# Side-chain swaps in a minibinder against Immunity protein 10

The target was Immunity protein 10 from Acetivibrio.

Target sequence: MSTKLISNFVFAGIEDDVIMVGFADDEFNTKEHLLLQKALEFDEQDIALGHDKVHITYIDELYSSYGGIIKFELINDVIEIQFDKDTAKKLHTEEQLKVMLPQGYDKANLIYHLELMFKDNTDTLFIK

Starting binder sequence: MSKLEKLEARLAALKARFLEAVAEREGEPGFSPGEVAREVVEESGSRHPFYFRVNLLALYRRTQ

A model of the two together, with the target as the first chain:
């Protein structure tokens, strides 16, 4: 089974103190999406529950995970994500996900927000 | 309550509104769940248009 998302819409920003990075097959008639979220601030309960980790939704928010990204690569305008095995199971997907990016996406903005999102896990993010 | 949990609570309210709007309009020519989702999110005044739209569309797909 293909673990590829052909993303024609890319979003990266901060809204209501949450960093959001999103990829979707279509901006308005979305059938497949990947959404990464991380709060800018979290309290002691958040940390105890692991809610300070990157929240991942792939296609269906009912199947989501806090944490579990082993590697996030953005190389030559192609994203490759590796999930740990338990996270792939939670997300109902394979351990590797490739995201193809649209022509003309705002690369500098995406990189800025990815670096902010992974600032506590710098060995996870790899950008060339 | 985390910021993400607060968003999830707001999403639940929008899900109910969205399903009502879909029920009213799905029999009409040119029906688009994407347009309905966009309109519901805009009507709510939400600051998270992408987050709410994709989750409403996921709900639509689950209920088909």

Nothing was tested at the bench; all structures and effects on binding are a model's predictions.

## Round 1: Position 7

The bottom line on phenylalanine in place of the binder's Leu7 was poorer predicted binding. In the first helix, leucine had only grazed the target's Val18, Met20 and Gln37. The ring settled against Val18 and Met20, but the binder shifted. Its Lys3 and Leu4 lost contact with Val18, and its Glu5 came near the target's like-charged Asp46. The extra bulk may have pushed the helix out of place. The starting design remained the current lead.

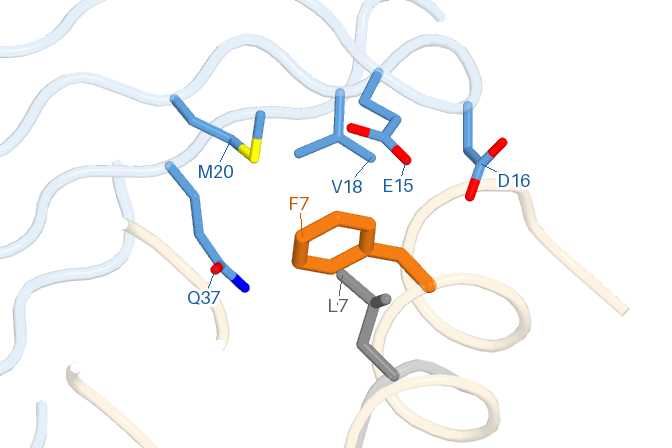
Phenylalanine (orange) in place of the binder's Leu7 (gray), with target residues in blue, including Val18, Met20 and Gln37. Dashes in these pictures mark polar contacts in a single prediction; a bond that most other predictions lack is treated as absent in the text.

## Round 2: Position 4

When serine was put in place of the binder's Leu4, predicted affinity for the target fell. From the first helix, leucine had rested against the target's Val18, Gln37, His55 and Tyr66, whereas serine barely reached Tyr66. A small polar side chain probably left this patch uncovered and gave up the benefit of burying nonpolar surface. Leucine was retained.

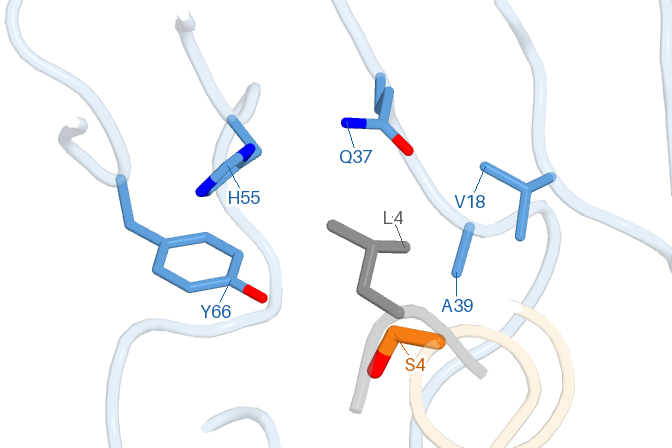
Serine in place of Leu4, with the target's Val18, Gln37, His55 and Tyr66.

## Round 3: Position 8

Swapping in arginine in place of the binder's Glu8 gave a design predicted to bind more strongly. Glutamate, in the first helix, had made no lasting contact, and arginine only brushed the target's His55, Glu61, Ser64 and Tyr66. Nearby, the binder's Glu5 gained contact with the target's His51 and a hydrogen bond to Tyr66. Removing a negative charge near Glu61 may have helped the helix settle. This design became the current lead.

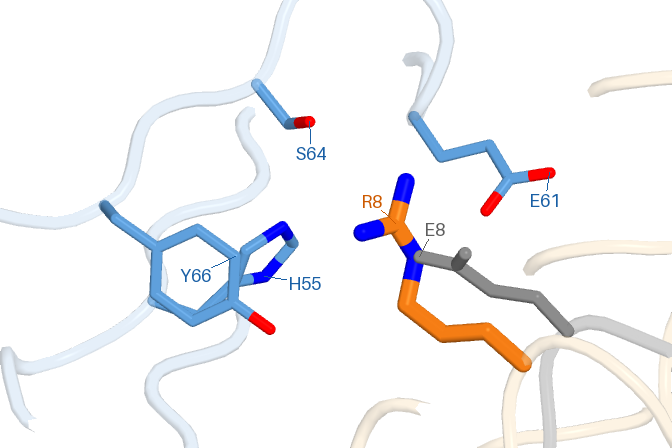
Arginine in place of Glu8, with the target's His55, Glu61, Ser64 and Tyr66.

## Round 4: Positions 4 and 26

With isoleucine in place of Leu4 and arginine in place of Glu26, the binder's predicted affinity rose. Isoleucine preserved leucine's contacts with the target's Val18, Gln37, His55 and Tyr66 and also reached Lys38. Position 26, also in the first helix, had no steady contact before or after. Better fit at position 4 and a more positive charge facing an acidic target were both plausible causes, but neither swap was tested alone. Both were carried forward.

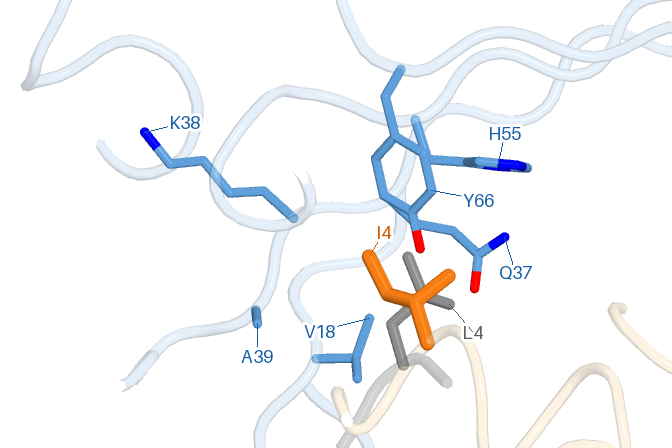
Isoleucine in place of Leu4, with the target's Val18, Gln37, Lys38, His55 and Tyr66.

## Round 5: Positions 34 and 49

For alanine in place of the binder's Gly34 together with threonine in place of Pro49, the predicted binding call was a gain. Glycine, in the second helix, had skimmed the target's Phe28 and Asn29; alanine sat against Asn29 and is generally the better helix former. Loop position 49 made no steady contact in either form, and the binder's Arg47 lost its salt bridge to the target's Asp16. The contacts did not clearly explain the gain or assign it to either swap. Both entered the current lead.

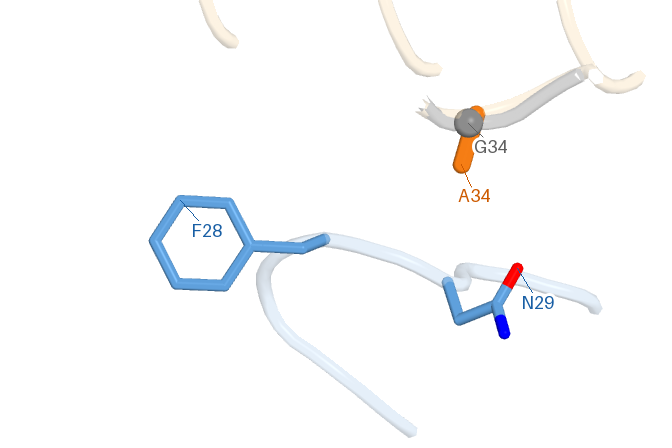
Alanine in place of Gly34, with the target's Phe28 and Asn29.

## Round 6: Positions 2 and 58

The bottom line on histidine in place of the binder's Ser2 and arginine in place of Ala58 was weaker predicted binding. Near the N-terminus, a backbone hydrogen bond to the target's Asp46 gave way to histidine contacts with Ala39, Asp46 and His51. In the third helix, alanine had lain against the target's Asp60; arginine formed a salt bridge with it and touched Ile59.

Elsewhere, the binder's Arg8 lost a salt bridge it had by then formed with the target's Glu61, and its Arg61 lost a hydrogen bond to the backbone of the target's Lys31. The larger side chains may have disturbed more than they added. Neither was kept.

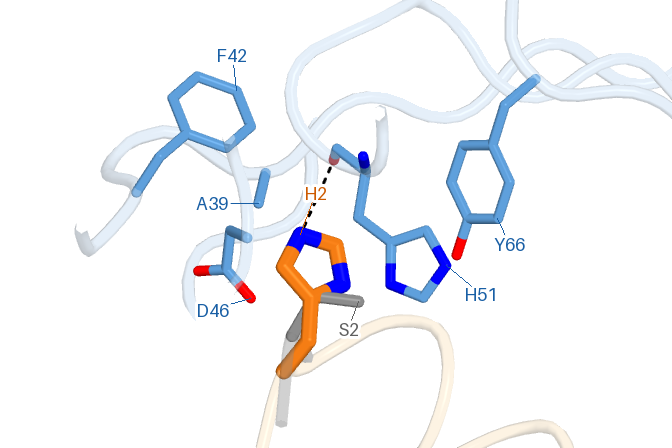
Histidine in place of Ser2, with the target's Ala39, Asp46 and His51.

## Round 7: Position 3

When phenylalanine went in place of the binder's Lys3, modelled affinity dropped. Lysine, at the start of the first helix, had formed a salt bridge with the target's Asp17, while the ring leaned on Val18 instead. The binder's Arg10 also lost a salt bridge to the target's Asp16. This acidic loop apparently suited a positive charge better than a hydrophobic ring. Lysine stayed.

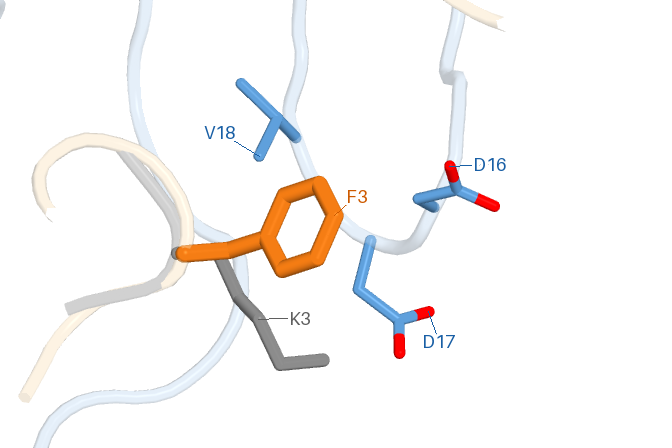
Phenylalanine in place of Lys3, with the target's Asp16, Asp17 and Val18.

## Round 8: Position 34

Swapping in isoleucine in place of the binder's Ala34 left predicted binding about equally good. Both side chains rested on the target's Asn29, so the additional carbons found no new partner, which suggested that this site tolerated bulk without rewarding it. The current lead kept alanine.

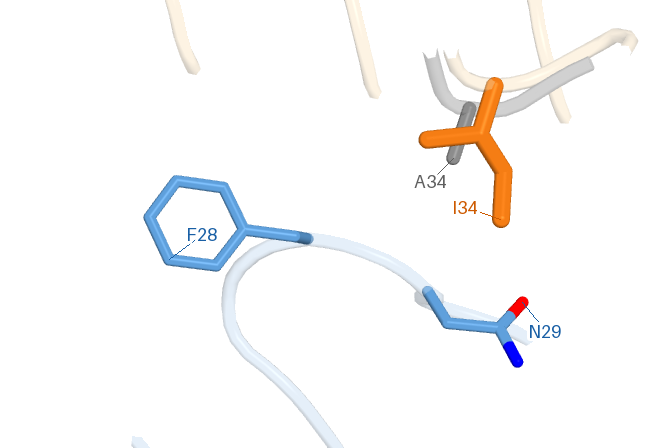
Isoleucine in place of Ala34, with the target's Phe28 and Asn29.

## Round 9: Positions 3 and 55

With glutamate in place of Lys3 and aspartate in place of Asn55, the binder's computed affinity stayed roughly where it was. Position 3 lost its salt bridge to the target's Asp17. In the third helix, aspartate kept asparagine's contact with the target's Glu61 and hydrogen-bonded to its backbone, but brought a negative charge close to both Asp60 and Glu61. The binder's Arg8 gained a hydrogen bond to the target's Ser64. The new bonds may have offset the unfavorable charges, although the contacts did not settle this. Neither swap was adopted.

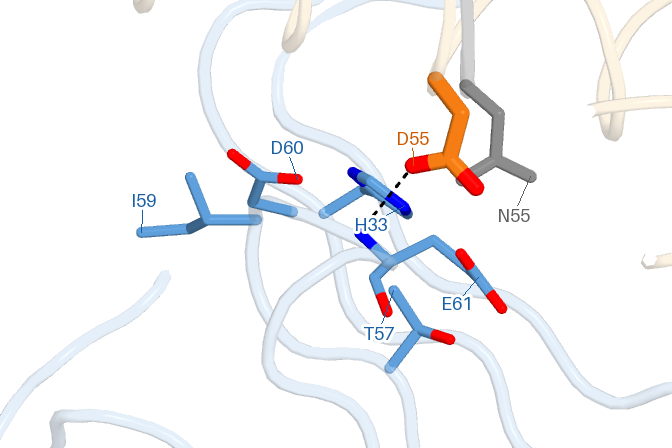
Aspartate in place of Asn55, with the target's His33, Asp60 and Glu61.

## Round 10: Position 4

The predicted binding call for phenylalanine in place of the binder's Ile4 was essentially no change. The ring covered the target's Val18, Gln37, His55 and Tyr66, as isoleucine had, but missed Lys38, and the binder's Arg8 lost its salt bridge to the target's Glu61. Taken with the serine result, this suggested that the patch needed a sizeable hydrophobic group but allowed different shapes. Isoleucine remained.

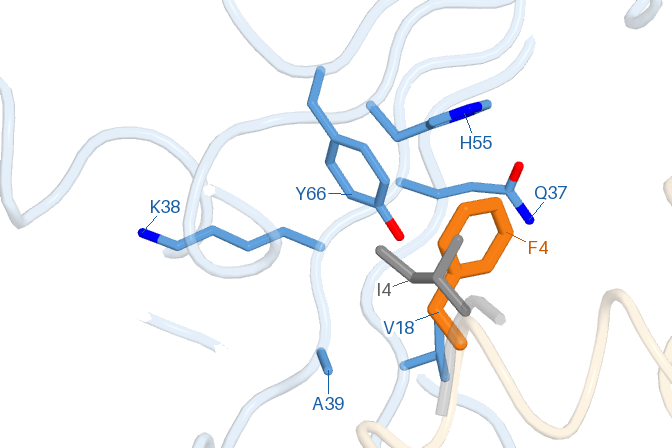
Phenylalanine in place of Ile4, with the target's Val18, Gln37, Lys38, His55 and Tyr66.

## Round 11: Position 62

For aspartate in place of the binder's Arg62, the bottom line was poorer modelled binding. At the end of the third helix, arginine had lain against the target's Asp60 and Leu62 and formed a salt bridge with Asp60. Aspartate lost these contacts and set a like charge beside Asp60. Turning attraction into repulsion was the likely cause, and arginine was retained.

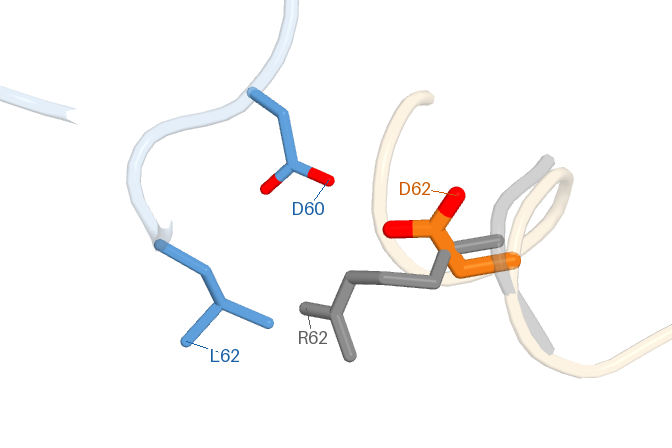
Aspartate in place of Arg62, with the target's Asp60 and Leu62.

## Round 12: Positions 8 and 55

When phenylalanine was put in place of the binder's Arg8 and valine in place of Asn55, predicted affinity fell. Phenylalanine traded the salt bridge with the target's Glu61 for contact with His55. Valine made only glancing contact with Glu61, where asparagine had rested, and the binder's Leu11 also lost touch with it. Weakening the hold on this glutamate from several sides may have been costly, but the two swaps could not be separated. Both were discarded.

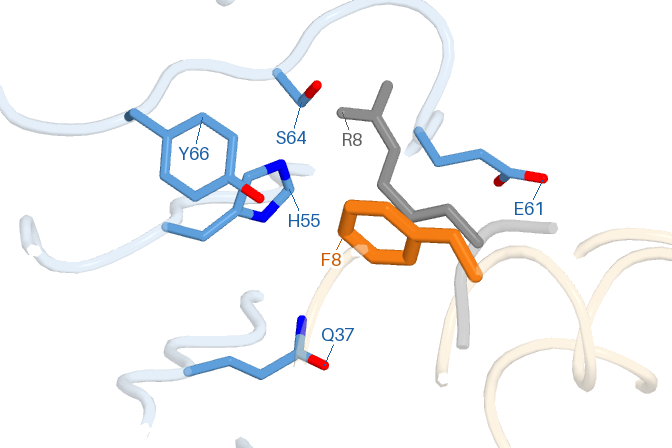
Phenylalanine in place of Arg8, with the target's His55, Glu61, Ser64 and Tyr66.

## Round 13: Position 8

Swapping in tyrosine in place of the binder's Arg8 gave a design expected to bind about as well. Tyrosine could not form arginine's salt bridge with the target's Glu61 but still lay against that residue, and the binder's Arg62 took up a salt bridge to it. A positive charge at position 8 thus seemed dispensable, perhaps because Glu61 stayed engaged. The current lead kept arginine.

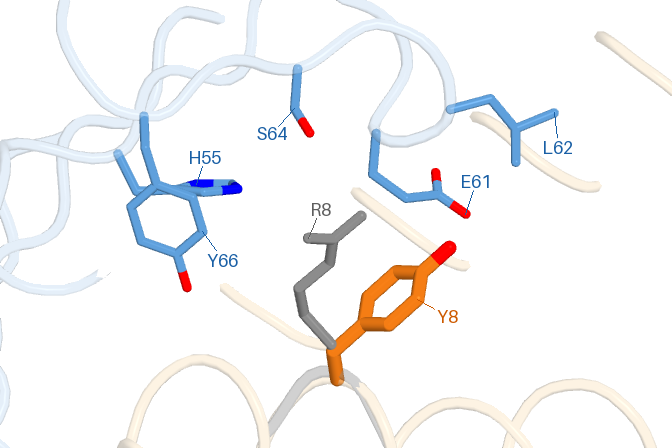
Tyrosine in place of Arg8, with the target's His55, Glu61, Ser64 and Tyr66.

## Round 14: Position 58

With leucine in place of the binder's Ala58, predicted affinity fell sharply. Alanine had sat against the target's Asp60, whereas leucine met Thr30, Lys31 and His33. Distant interactions disappeared, including hydrogen bonds from the binder's Ser2 and His48 to the target's Asp46 and Asp16, respectively. Leucine may have acted as a wedge beneath the third helix, a reading consistent with the loss in round 6, when arginine occupied this position. Alanine stayed.

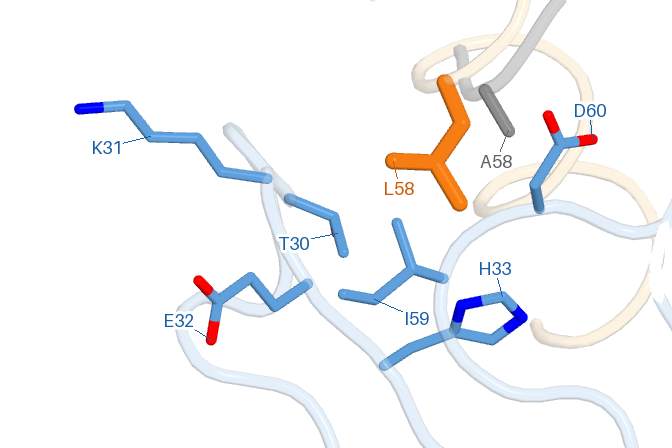
Leucine in place of Ala58, with the target's Thr30, Lys31, His33 and Asp60.

## Round 15: Position 61

The computed binding call for phenylalanine in place of the binder's Arg61 was a gain. From the third helix, arginine had hydrogen-bonded to the backbone of the target's Thr30, Lys31 and Ile59. Phenylalanine gave up those bonds but kept the contact with Lys31. Elsewhere, the binder's Thr49 and the backbone of Phe50 engaged the target's Glu15, and its Arg8 hydrogen-bonded to Ser64, though some other contacts lapsed. The ring may have suited the hydrocarbon stem of Lys31 while removing a positive charge from beside it. This design became the current lead.

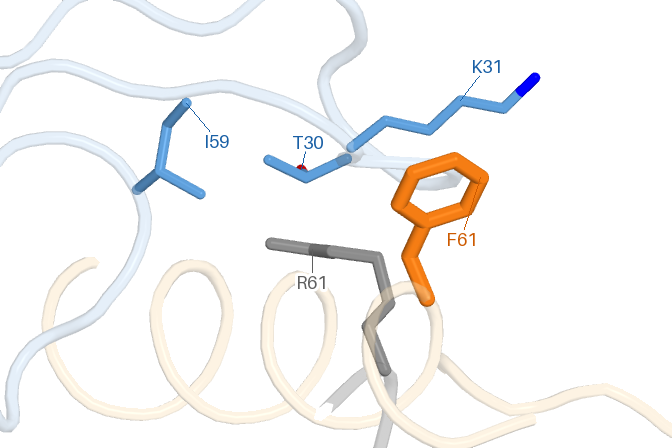
Phenylalanine in place of Arg61, with the target's Thr30, Lys31 and Ile59.

## Round 16: Position 3

The bottom line on glutamate in place of the binder's Lys3, this time alone, was far poorer predicted binding. The salt bridge to the target's Asp17 vanished, and glutamate hardly met Asp16, Asp17 or Val18. The binder's Phe50 and Tyr51 also lost their backbone hydrogen bonds to the target's Glu15.

Repulsion from the acidic loop was plausible, yet the same swap had been tolerated in round 9. That design carried Asp55 and still had Arg61, so the cost apparently depended on the rest of the binder. Lysine was retained.

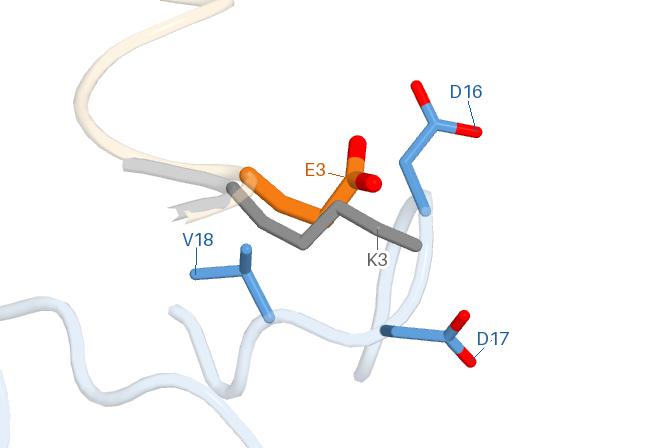
Glutamate in place of Lys3, with the target's Asp16, Asp17 and Val18.

## The final design

The best design was that of round 15, which carried forward Ile4, Arg8, Arg26, Ala34, Thr49 and Phe61. It was predicted to bind far better than the starting design, and its interface was modelled with confidence.

Final binder sequence: MSKIEKLRARLAALKARFLEAVAERRGEPGFSPAEVAREVVEESGSRHTFYFRVNLLALYFRTQ

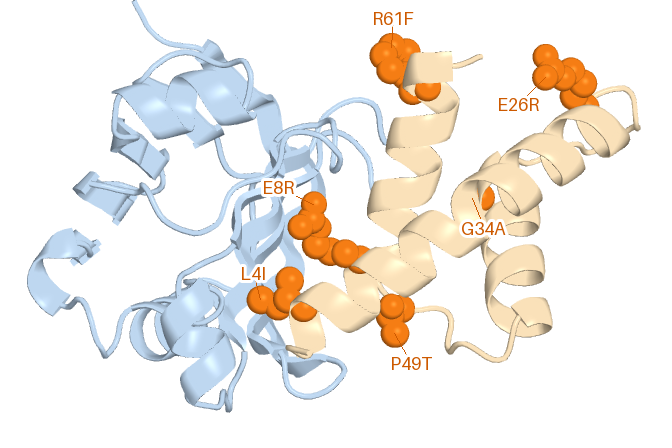
The final complex, with the target in pale blue, the binder in pale orange and side chains that differ from the start as orange spheres.

## What the predictions favored

In the binder's first helix, the predictions favored a sizeable hydrophobic residue at position 4, covering the target's Val18, Gln37, His55 and Tyr66. They also favored lysine at position 3, facing Asp17, and arginine or tyrosine at position 8, beside Glu61.

In the third helix, the binder's Phe50 and Tyr51 covered a largely hydrophobic surface that included the target's Phe9, Phe11, Met20 and Leu35, while its Arg53, Val54 and Leu57 met the stretch from Glu27 to His33. These positions were never varied, so their importance was inferred from contacts alone. Further along, the predictions favored a small alanine at position 58, phenylalanine at 61 against the target's Lys31, and arginine at 62 opposite Asp60.

The changes to avoid, by prediction, were added bulk at binder positions 7 and 58, a small polar residue at 4, an acid at 62 and, in most settings tried, the loss of lysine at 3.